Side-chain recognition between a helical minibinder and a HigA family antidote protein

The target, a HigA family addiction module antidote protein from Verrucomicrobiota: MSQSQTLPAVQHPGSLLKEGIDAYGITQYRLGKDLHIAHSTVTGICKGRQSITVPIALKLGKYLNTSAEYWINLQRRHDLETQRDRIASELDAIEPAQMLGCAEDTAAYHRKL

The starting 69-residue binder: SDEDIKKQMRWLVGMFRGMVEKGKFKSKEAMEEKAKSLLENIKEVYGDELPPELYENMKKALEEIIEAA

Computed backbone of the complex, before any changes:
Amino acid sequence: MSQSQTLPAVQHPGSLLKEGIDAYGITQYRLGKDLHIAHSTVTGICKGRQSITVPIALKLGKYLNTSAEYWINLQRRHDLETQRDRIASELDAIEPAQMLGCAEDTAAYHRKL
Amino acid sequence: SDEDIKKQMRWLVGMFRGMVEKGKFKSKEAMEEKAKSLLENIKEVYGDELPPELYENMKKALEEIIEAA
């Protein structure tokens, strides 16, 4: 029961980054300075207004002694869920392709018998 | 790799410990909710690449922090 309230819609990865650097006593100013990232970019990420790009994820992985892949995957998951919501009507209008080249082999795959 | 997963787990556990020490949570129930969300987050990010023993180690570490608080 309680877990549904602690997991709202996909959390922006920047929100997790903000929590983390606050917990470790690293200011957003210091983060930007040490990583050579504009302060407005750091602030934008931490407020959920800007994405963690691959170059930034690599810098975070090195600087925080964490996984660059974690930040990349977290951002990718956030983007996927956000875009799924944003373009849901467009997705609903798309019909799955018929795989005519493999019709006898893929009929069950597409139709879900 | 396992080493990348371990590094990320250590960072998340350290973050959680810091949040507890700074009094960010109103109750042990709130701590448990955050710990659960972190465990779900790492499981969702790594999926099948997450060795079960590493998951259990992280879970145990978070539980110990809550217990000591």

Two binder helices met a largely helical site. The first lay across the target's Leu16 to Tyr24, the loop from Asn65 to Ser67, and the neighbouring Leu64, Tyr70 and Trp71. The second reached the target's Glu19, Tyr70, Asn73 and Arg77. Nothing here was measured; every structure and outcome is a computed prediction. Each round introduced mutations into the running best, initially the starting binder.

Round 1 tested Trp11Tyr/Glu44Ile. The binder's Trp11 had rested among the target's Gly20, Tyr24, Leu64, Thr66 and Trp71, and its Glu44 had formed a salt bridge with target Arg77. Relative to the running best, the pair made the predicted interaction weaker. The smaller ring no longer reached Gly20, isoleucine touched Arg77 without pairing charges, and the binder's Asn41 lost a hydrogen bond to target Tyr70. Which loss mattered was unclear.

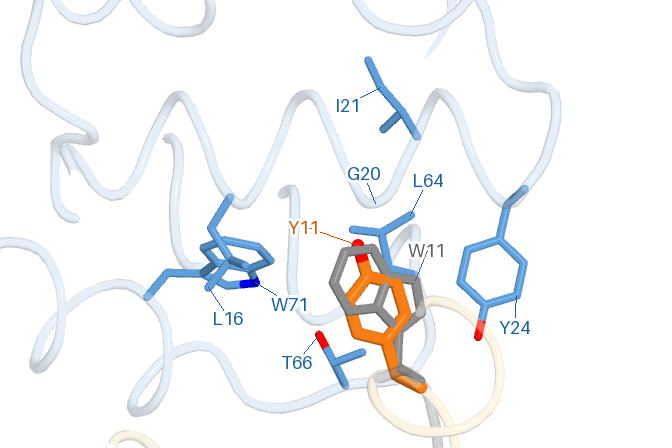
Trp11Tyr among target Gly20, Tyr24, Leu64, Thr66 and Trp71, with the old side chain gray, the new one orange and target residues blue. In every panel, a dashed line is a polar contact in that particular model; the text follows the consensus of the predictions, so the two can differ.

Round 2 combined Trp11Tyr/Ser37Glu, changing the same tryptophan and a serine with no steady target contact. For this variant, the predicted strength of binding shrank. Tyrosine again missed target Gly20, while the glutamate reached target Gln11, and that added contact apparently did not offset what was lost.

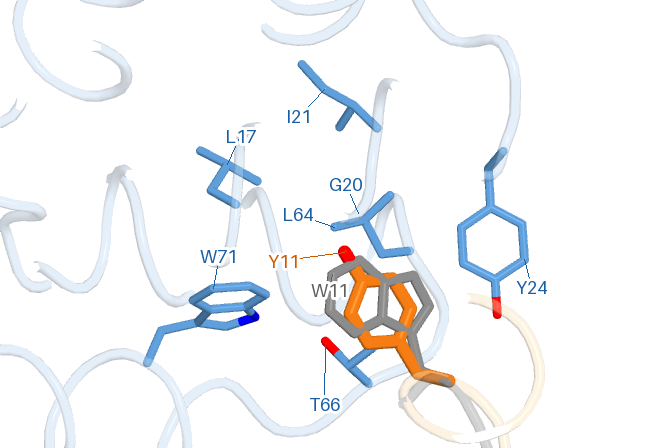
Trp11Tyr with target Gly20, Tyr24, Leu64, Thr66 and Trp71.

Round 3 brought Lys34Met/Glu40Ile to the second helix, where Lys34 had paired with target Glu19 and Glu40 had no lasting partner. With these mutations, the modelled complex was weaker. Methionine only grazed the target's Leu7 and Leu16, and isoleucine found no contact. Removing the lysine's charge may have been costly, although the binder's Lys24 took over the salt bridge.

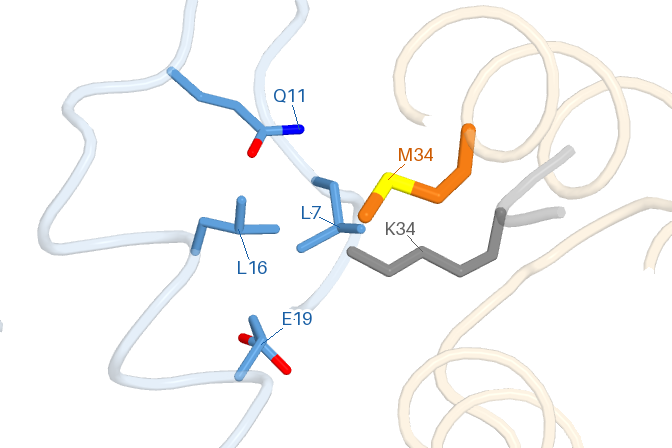
Lys34Met near target Leu7, Gln11, Leu16 and Glu19.

Round 4 tried Gln8Asp/Trp11Tyr. Gln8, one turn from the tryptophan, had touched the target's Thr66 and Tyr70 and hydrogen-bonded to the backbone of Ser67. The interface was predicted to bind far better, and this variant became the running best. Aspartate bonded to both the backbone and the side chain of Ser67, and tyrosine now kept all the tryptophan's contacts, including Gly20. A short carboxylate suits a loop offering neighbouring NH and hydroxyl donors. Since Trp11Tyr had not sufficed in other pairings, the gain probably came from the aspartate or from the two together.

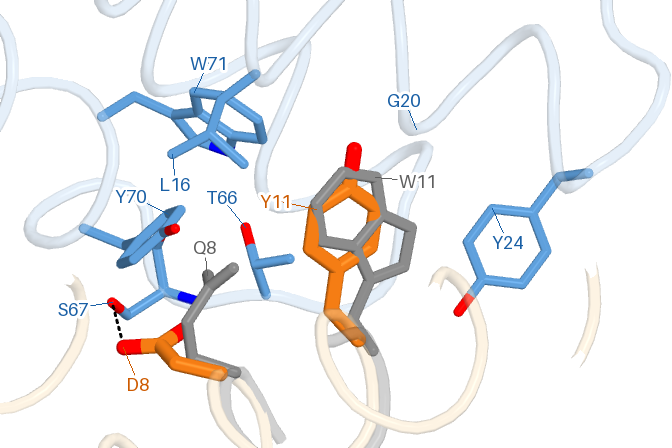
Gln8Asp/Trp11Tyr with target Gly20, Tyr24, Thr66, Ser67, Tyr70 and Trp71.

Round 5 introduced Asp8Glu/Glu44Thr, altering the binder's partners for target Ser67 and Arg77. Compared with the running best, this produced much looser predicted binding. Glutamate retained the Ser67 bonds, while threonine touched Arg77 without a salt bridge or hydrogen bond. Those losses may have contributed, as may the cost of holding a longer acid against the loop.

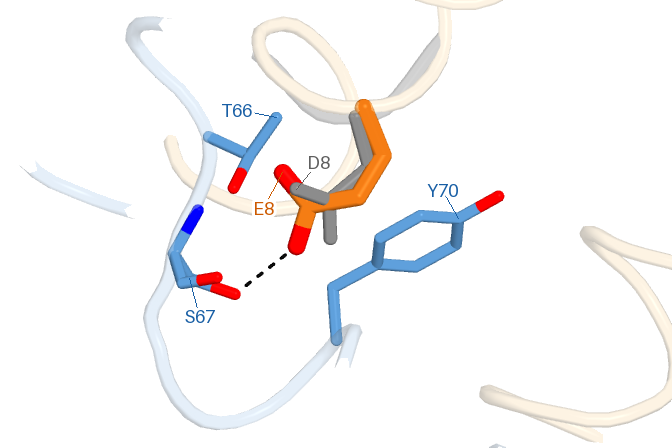
Asp8Glu beside target Thr66, Ser67 and Tyr70.

Round 6 tested Lys36Met/Ser37Ala, at positions with no steady hold on the target. Predicted affinity stood about level with that of the running best, which was retained. Neither new side chain engaged the target, which probably explains the indifference.

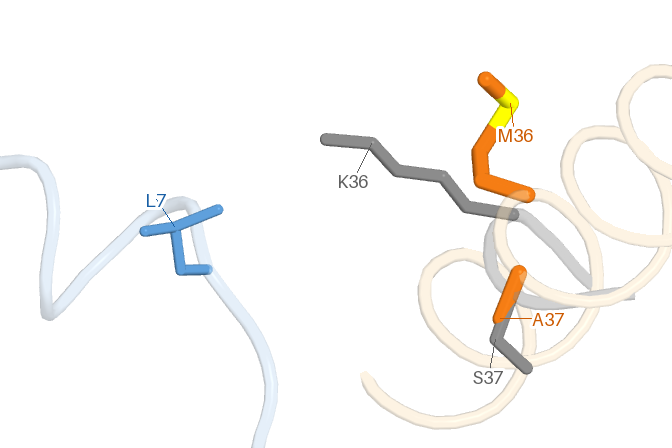
Lys36Met/Ser37Ala with target Leu7.

Round 7 combined Met15Leu/Glu33Gln. Met15 had covered the target's Glu19, Gly20 and Ala23, its backbone bonded to Tyr24, while Glu33 lay clear of the target. The pair made the predicted interaction neither stronger nor weaker and was not kept. Leucine held only Glu19 and Gly20, glutamine stayed free, and the binder's Tyr11 gained a bond to the backbone of target Leu16. The patch seemed to tolerate a shorter side chain.

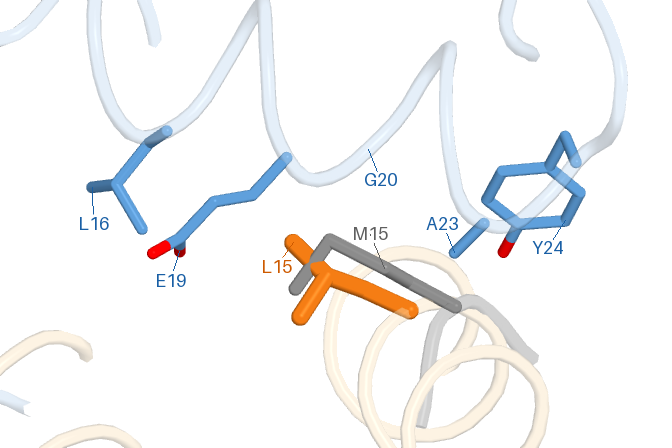
Met15Leu against target Leu16, Glu19, Gly20, Ala23 and Tyr24.

Round 8 tried Gly14Asp/Lys22Gly. The glycine had just brushed target Tyr24, and the lysine had leaned on target Ala23. The computed strength of binding declined. The Ala23 contact vanished, and although the binder's Asp14 and Arg10 both hydrogen-bonded to Tyr24, the backbone at binder positions 11 and 15 no longer did. A side chain at 14 plausibly kept that tyrosine from nestling against the helix.

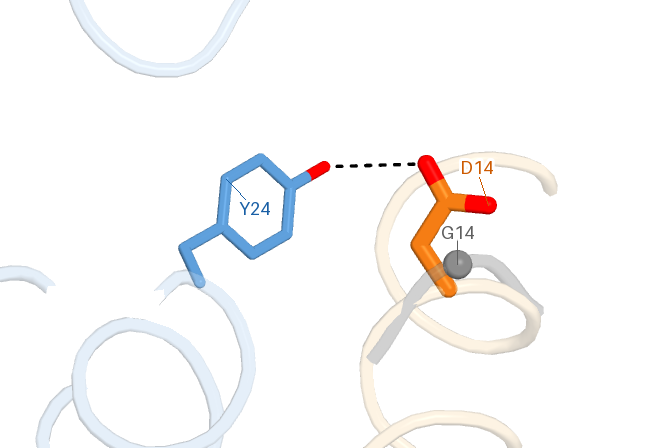
Gly14Asp beside target Tyr24.

Round 9 introduced Tyr11Glu/Glu44Asp, replacing the ring seated among the target's Tyr24, Leu64 and Trp71 and shortening the acid paired with Arg77. The predicted complex was far weaker. No reliable bound arrangement emerged, so new contacts could not be read. Placing a charge in a largely nonpolar pocket was the likeliest cause on chemical grounds.

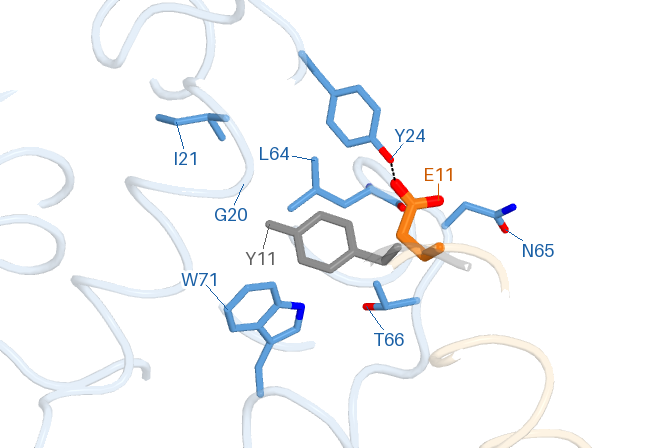
Tyr11Glu with target Gly20, Tyr24, Leu64, Thr66 and Trp71.

Round 10 tested Lys7Tyr/Gly14Leu. Lys7 had lain along the target's Asn65 and Thr66, and Gly14 faced its Tyr24. The modelled interface bound much worse. The new tyrosine scarcely met the loop. Leucine pressed on Tyr24, and the backbone bonds from binder positions 11 and 15 disappeared again, consistent with crowding.

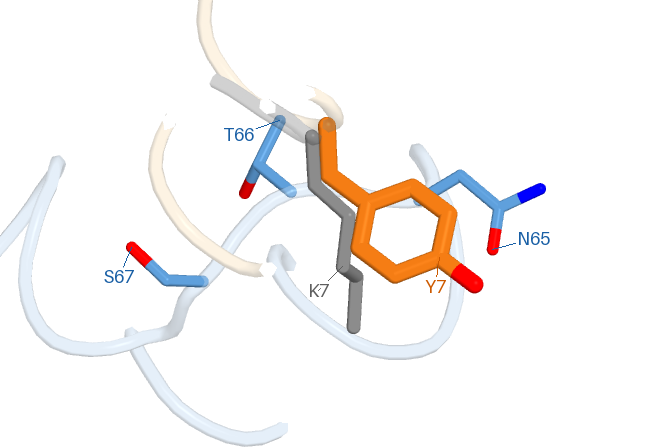
Lys7Tyr beside target Asn65, Thr66 and Ser67.

Round 11 combined Leu12Tyr/Glu33Arg; the leucine had touched target Tyr70 and the glutamate had no steady partner. These mutations produced far looser predicted binding. Arginine made no contact. Tyrosine hydrogen-bonded to Tyr70, but the binder's Asn41 lost that residue and its Val45 lost target Leu74, suggesting that the bulky ring displaced the second helix.

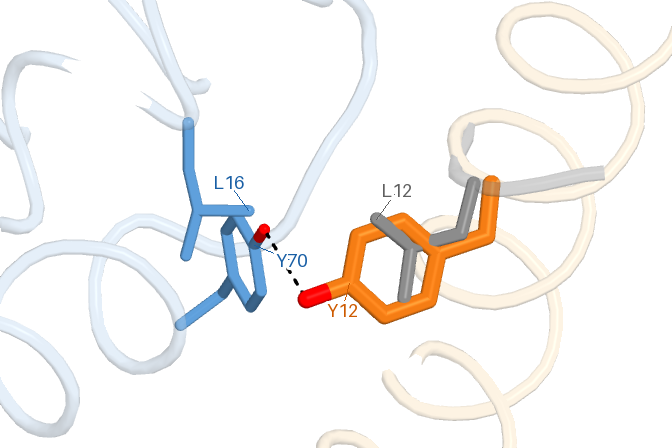
Leu12Tyr near target Leu16 and Tyr70.

Round 12 tried Asn41Val/Glu44Ile. Asn41 had touched and hydrogen-bonded to target Tyr70, and Glu44 still paired with Arg77. Predicted affinity stood above that of the running best, and both mutations were carried forward. Valine nestled against the target's Leu16, Tyr70 and Leu74, and isoleucine lay along Arg77. The binder's Tyr11 also reached Tyr70, and the backbone of its Val45 bonded to target Asn73. Nonpolar packing apparently outweighed the lost polar bonds, although Glu44Ile had been part of a less successful pair in round 1.

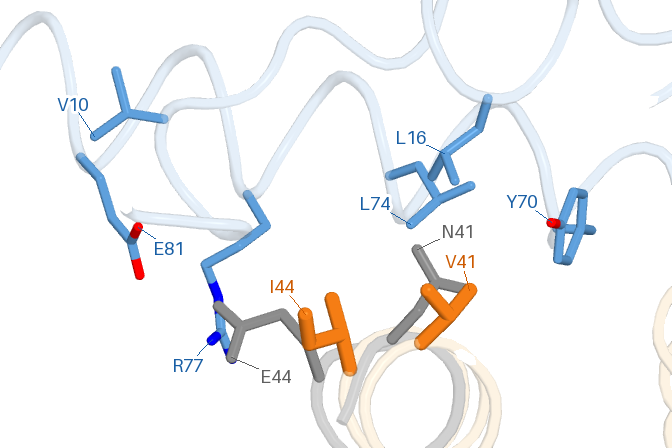
Asn41Val/Glu44Ile with target Leu16, Tyr70, Leu74 and Arg77.

Round 13 introduced Asp4Lys/Val41Ser. Asp4 had touched target Ser67 close to the like-charged Glu69, and Val41 occupied the nonpolar patch by target Leu16. The pair left the predicted interaction about as strong and was not adopted. Lysine formed a salt bridge with Glu69, while serine gave up Leu16 and hydrogen-bonded to Tyr70. A gain and a loss may have cancelled, or both changes may have mattered little.

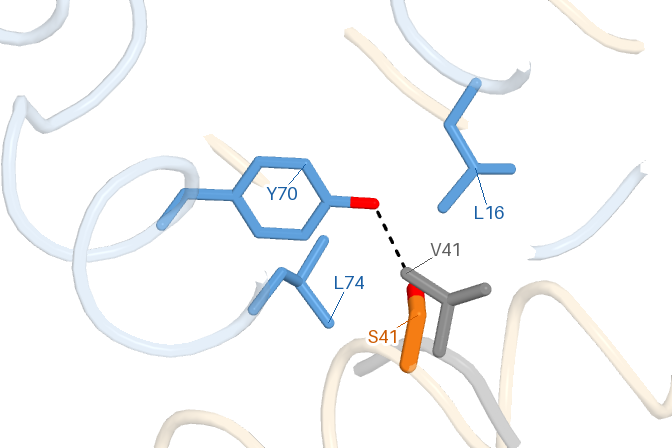
Val41Ser with target Leu16, Tyr70 and Leu74.

Round 14 tested Lys7Thr/Met15Leu, changing the residues that lay on the target's Asn65 and Thr66 and on its Glu19, Gly20 and Ala23. The predicted strength of binding fell. Threonine kept both loop contacts, and leucine again missed Ala23. Because Met15Leu had been tolerated in round 7, suspicion rested on losing the long, basic lysine, though the contacts did not show why.

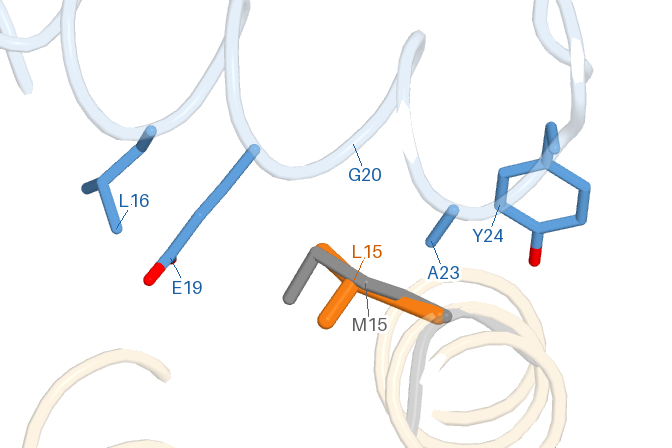
Met15Leu beside target Glu19, Gly20, Ala23 and Tyr24.

Round 15 combined Lys7Glu/Gly14Ala, again at the positions facing the target's loop and its Tyr24. The computed complex was much weaker. Glutamate only skimmed the loop. Alanine touched Tyr24, and once more the backbone bonds from binder positions 11 and 15 were lost. Even a methyl group seemed too large here, although the charge reversal may have shared the blame.

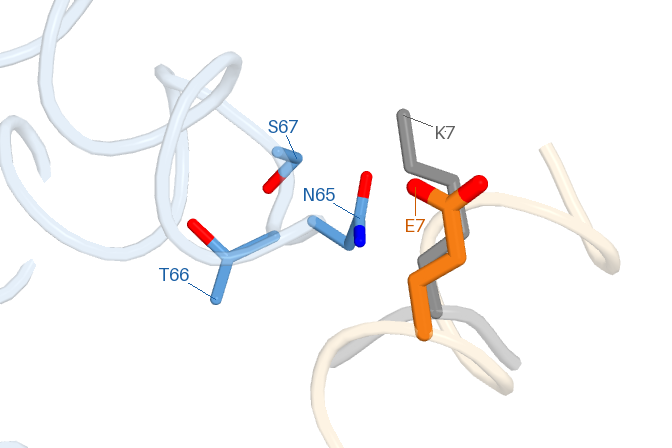
Lys7Glu near target Asn65, Thr66 and Ser67.

Round 16 tried Asp8Gln/Tyr11Phe. Asp8 had gripped the backbone and side chain of target Ser67, and Tyr11 filled the pocket by target Trp71. The interface was predicted to bind far worse. Phenylalanine reproduced the tyrosine's contacts, whereas glutamine regained Thr66 but lost the bond to the Ser67 backbone. The looser grip on the loop was a likely cause, though the missing hydroxyl could also have counted.

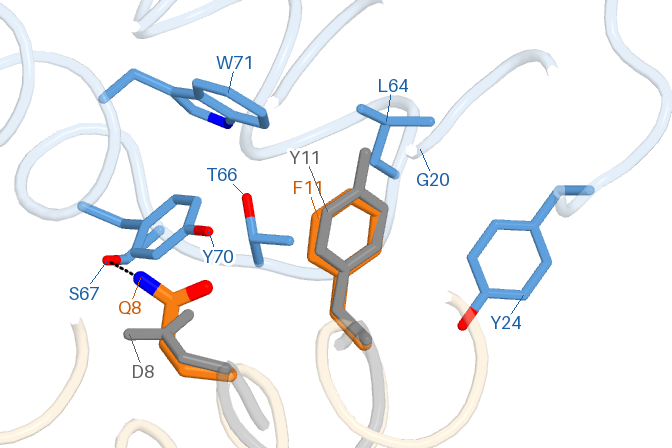
Asp8Gln/Tyr11Phe with target Tyr24, Leu64, Thr66, Ser67, Tyr70 and Trp71.

Round 17 introduced Lys7Arg/Met15Lys, replacing the lysine on target Asn65 and Thr66 and the methionine over target Glu19, Gly20 and Ala23. Predicted binding was roughly equivalent, and the running best stayed. Arginine touched only Asn65, while Lys15 kept the methionine's contacts and added a salt bridge to Glu19. Both retained a long, flexible chain, which may explain the tolerance.

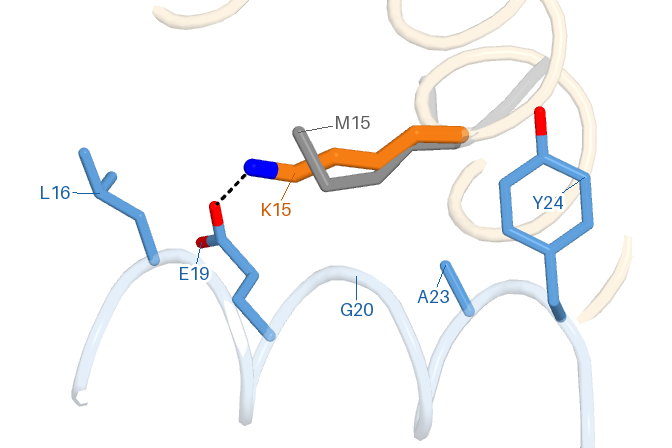
Met15Lys with target Glu19, Gly20, Ala23 and Tyr24.

Round 18 tested Tyr11Phe/Ile44Ser, changing the ring in the pocket and the residue lying along target Arg77. Predicted affinity stood below that of the running best. Phenylalanine again preserved the pocket contacts. Position 44 now held Arg77 only through a backbone hydrogen bond, and the binder's Val45 lost its bond to target Asn73. Serine was probably too small, but a cost of removing the ring's hydroxyl remained possible.

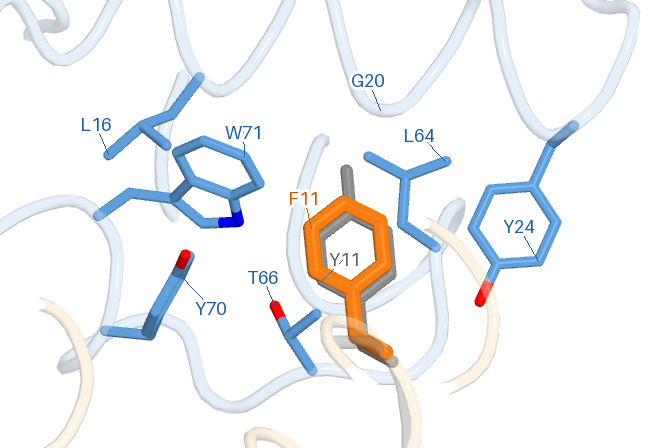
Tyr11Phe among target Tyr24, Leu64, Thr66, Tyr70 and Trp71.

Round 19 combined Asp8Ile/Val45His. Asp8 had bonded to target Ser67, and Val45 had rested on target Tyr70 and Leu74 with a backbone bond to Asn73. The pair made the predicted interaction far weaker. Isoleucine, whose side chain cannot hydrogen-bond, kept only a contact with Tyr70. Histidine touched Tyr70 and Asn73 but lost Leu74 and the backbone bond. Both helices therefore seemed less well anchored.

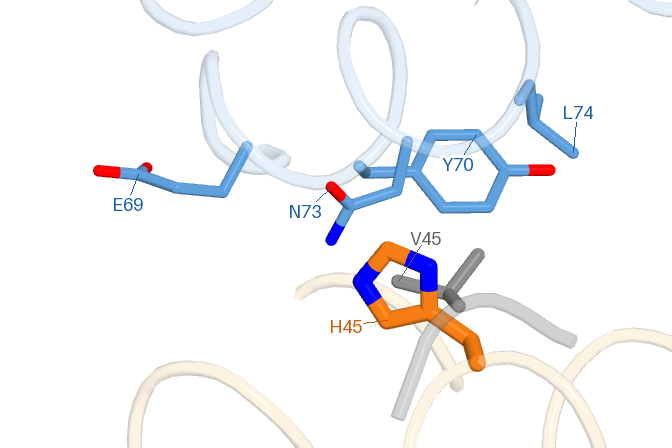
Val45His with target Glu69, Tyr70, Asn73 and Leu74.

The best design overall was that of round 12, carrying Gln8Asp/Trp11Tyr/Asn41Val/Glu44Ile. It had a confidently modelled interface and was predicted to bind far better than the starting binder.

Its sequence: SDEDIKKDMRYLVGMFRGMVEKGKFKSKEAMEEKAKSLLEVIKIVYGDELPPELYENMKKALEEIIEAA

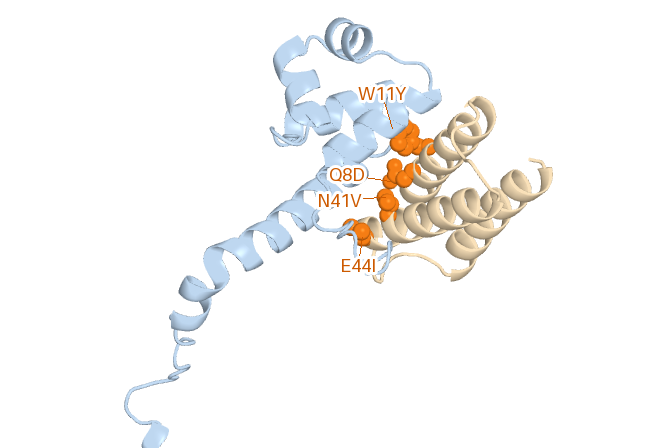
The whole final complex, with the target pale blue, the binder pale orange and side chains that differ from the start as orange spheres.

Although the mutations always came in pairs, the predictions favored a consistent pattern. On the binder's first helix, they favored aspartate at 8 to grip target Ser67, together with tyrosine at 11 in the pocket formed by the target's Tyr24, Leu64, Thr66, Tyr70 and Trp71. Glycine at 14 left room for target Tyr24 to bond to the binder's backbone. A long basic residue suited position 7, while 15 accepted methionine, lysine and, in one pairing, leucine.

On the second helix, they favored valines at 41 and 45 against the target's Tyr70 and Leu74, isoleucine at 44 along its Arg77, and keeping Lys34 opposite its Glu19. Serine at 41 was tolerated alongside lysine at 4. The variants argued against any side chain at 14, a charge at 11, rings at 7, 12 or 45, a short polar residue at 44, and longer or nonpolar replacements for Asp8. Added hydrogen bonds and salt bridges did not by themselves ensure tighter predicted binding, and tended to accompany weaker predictions when existing contacts were displaced.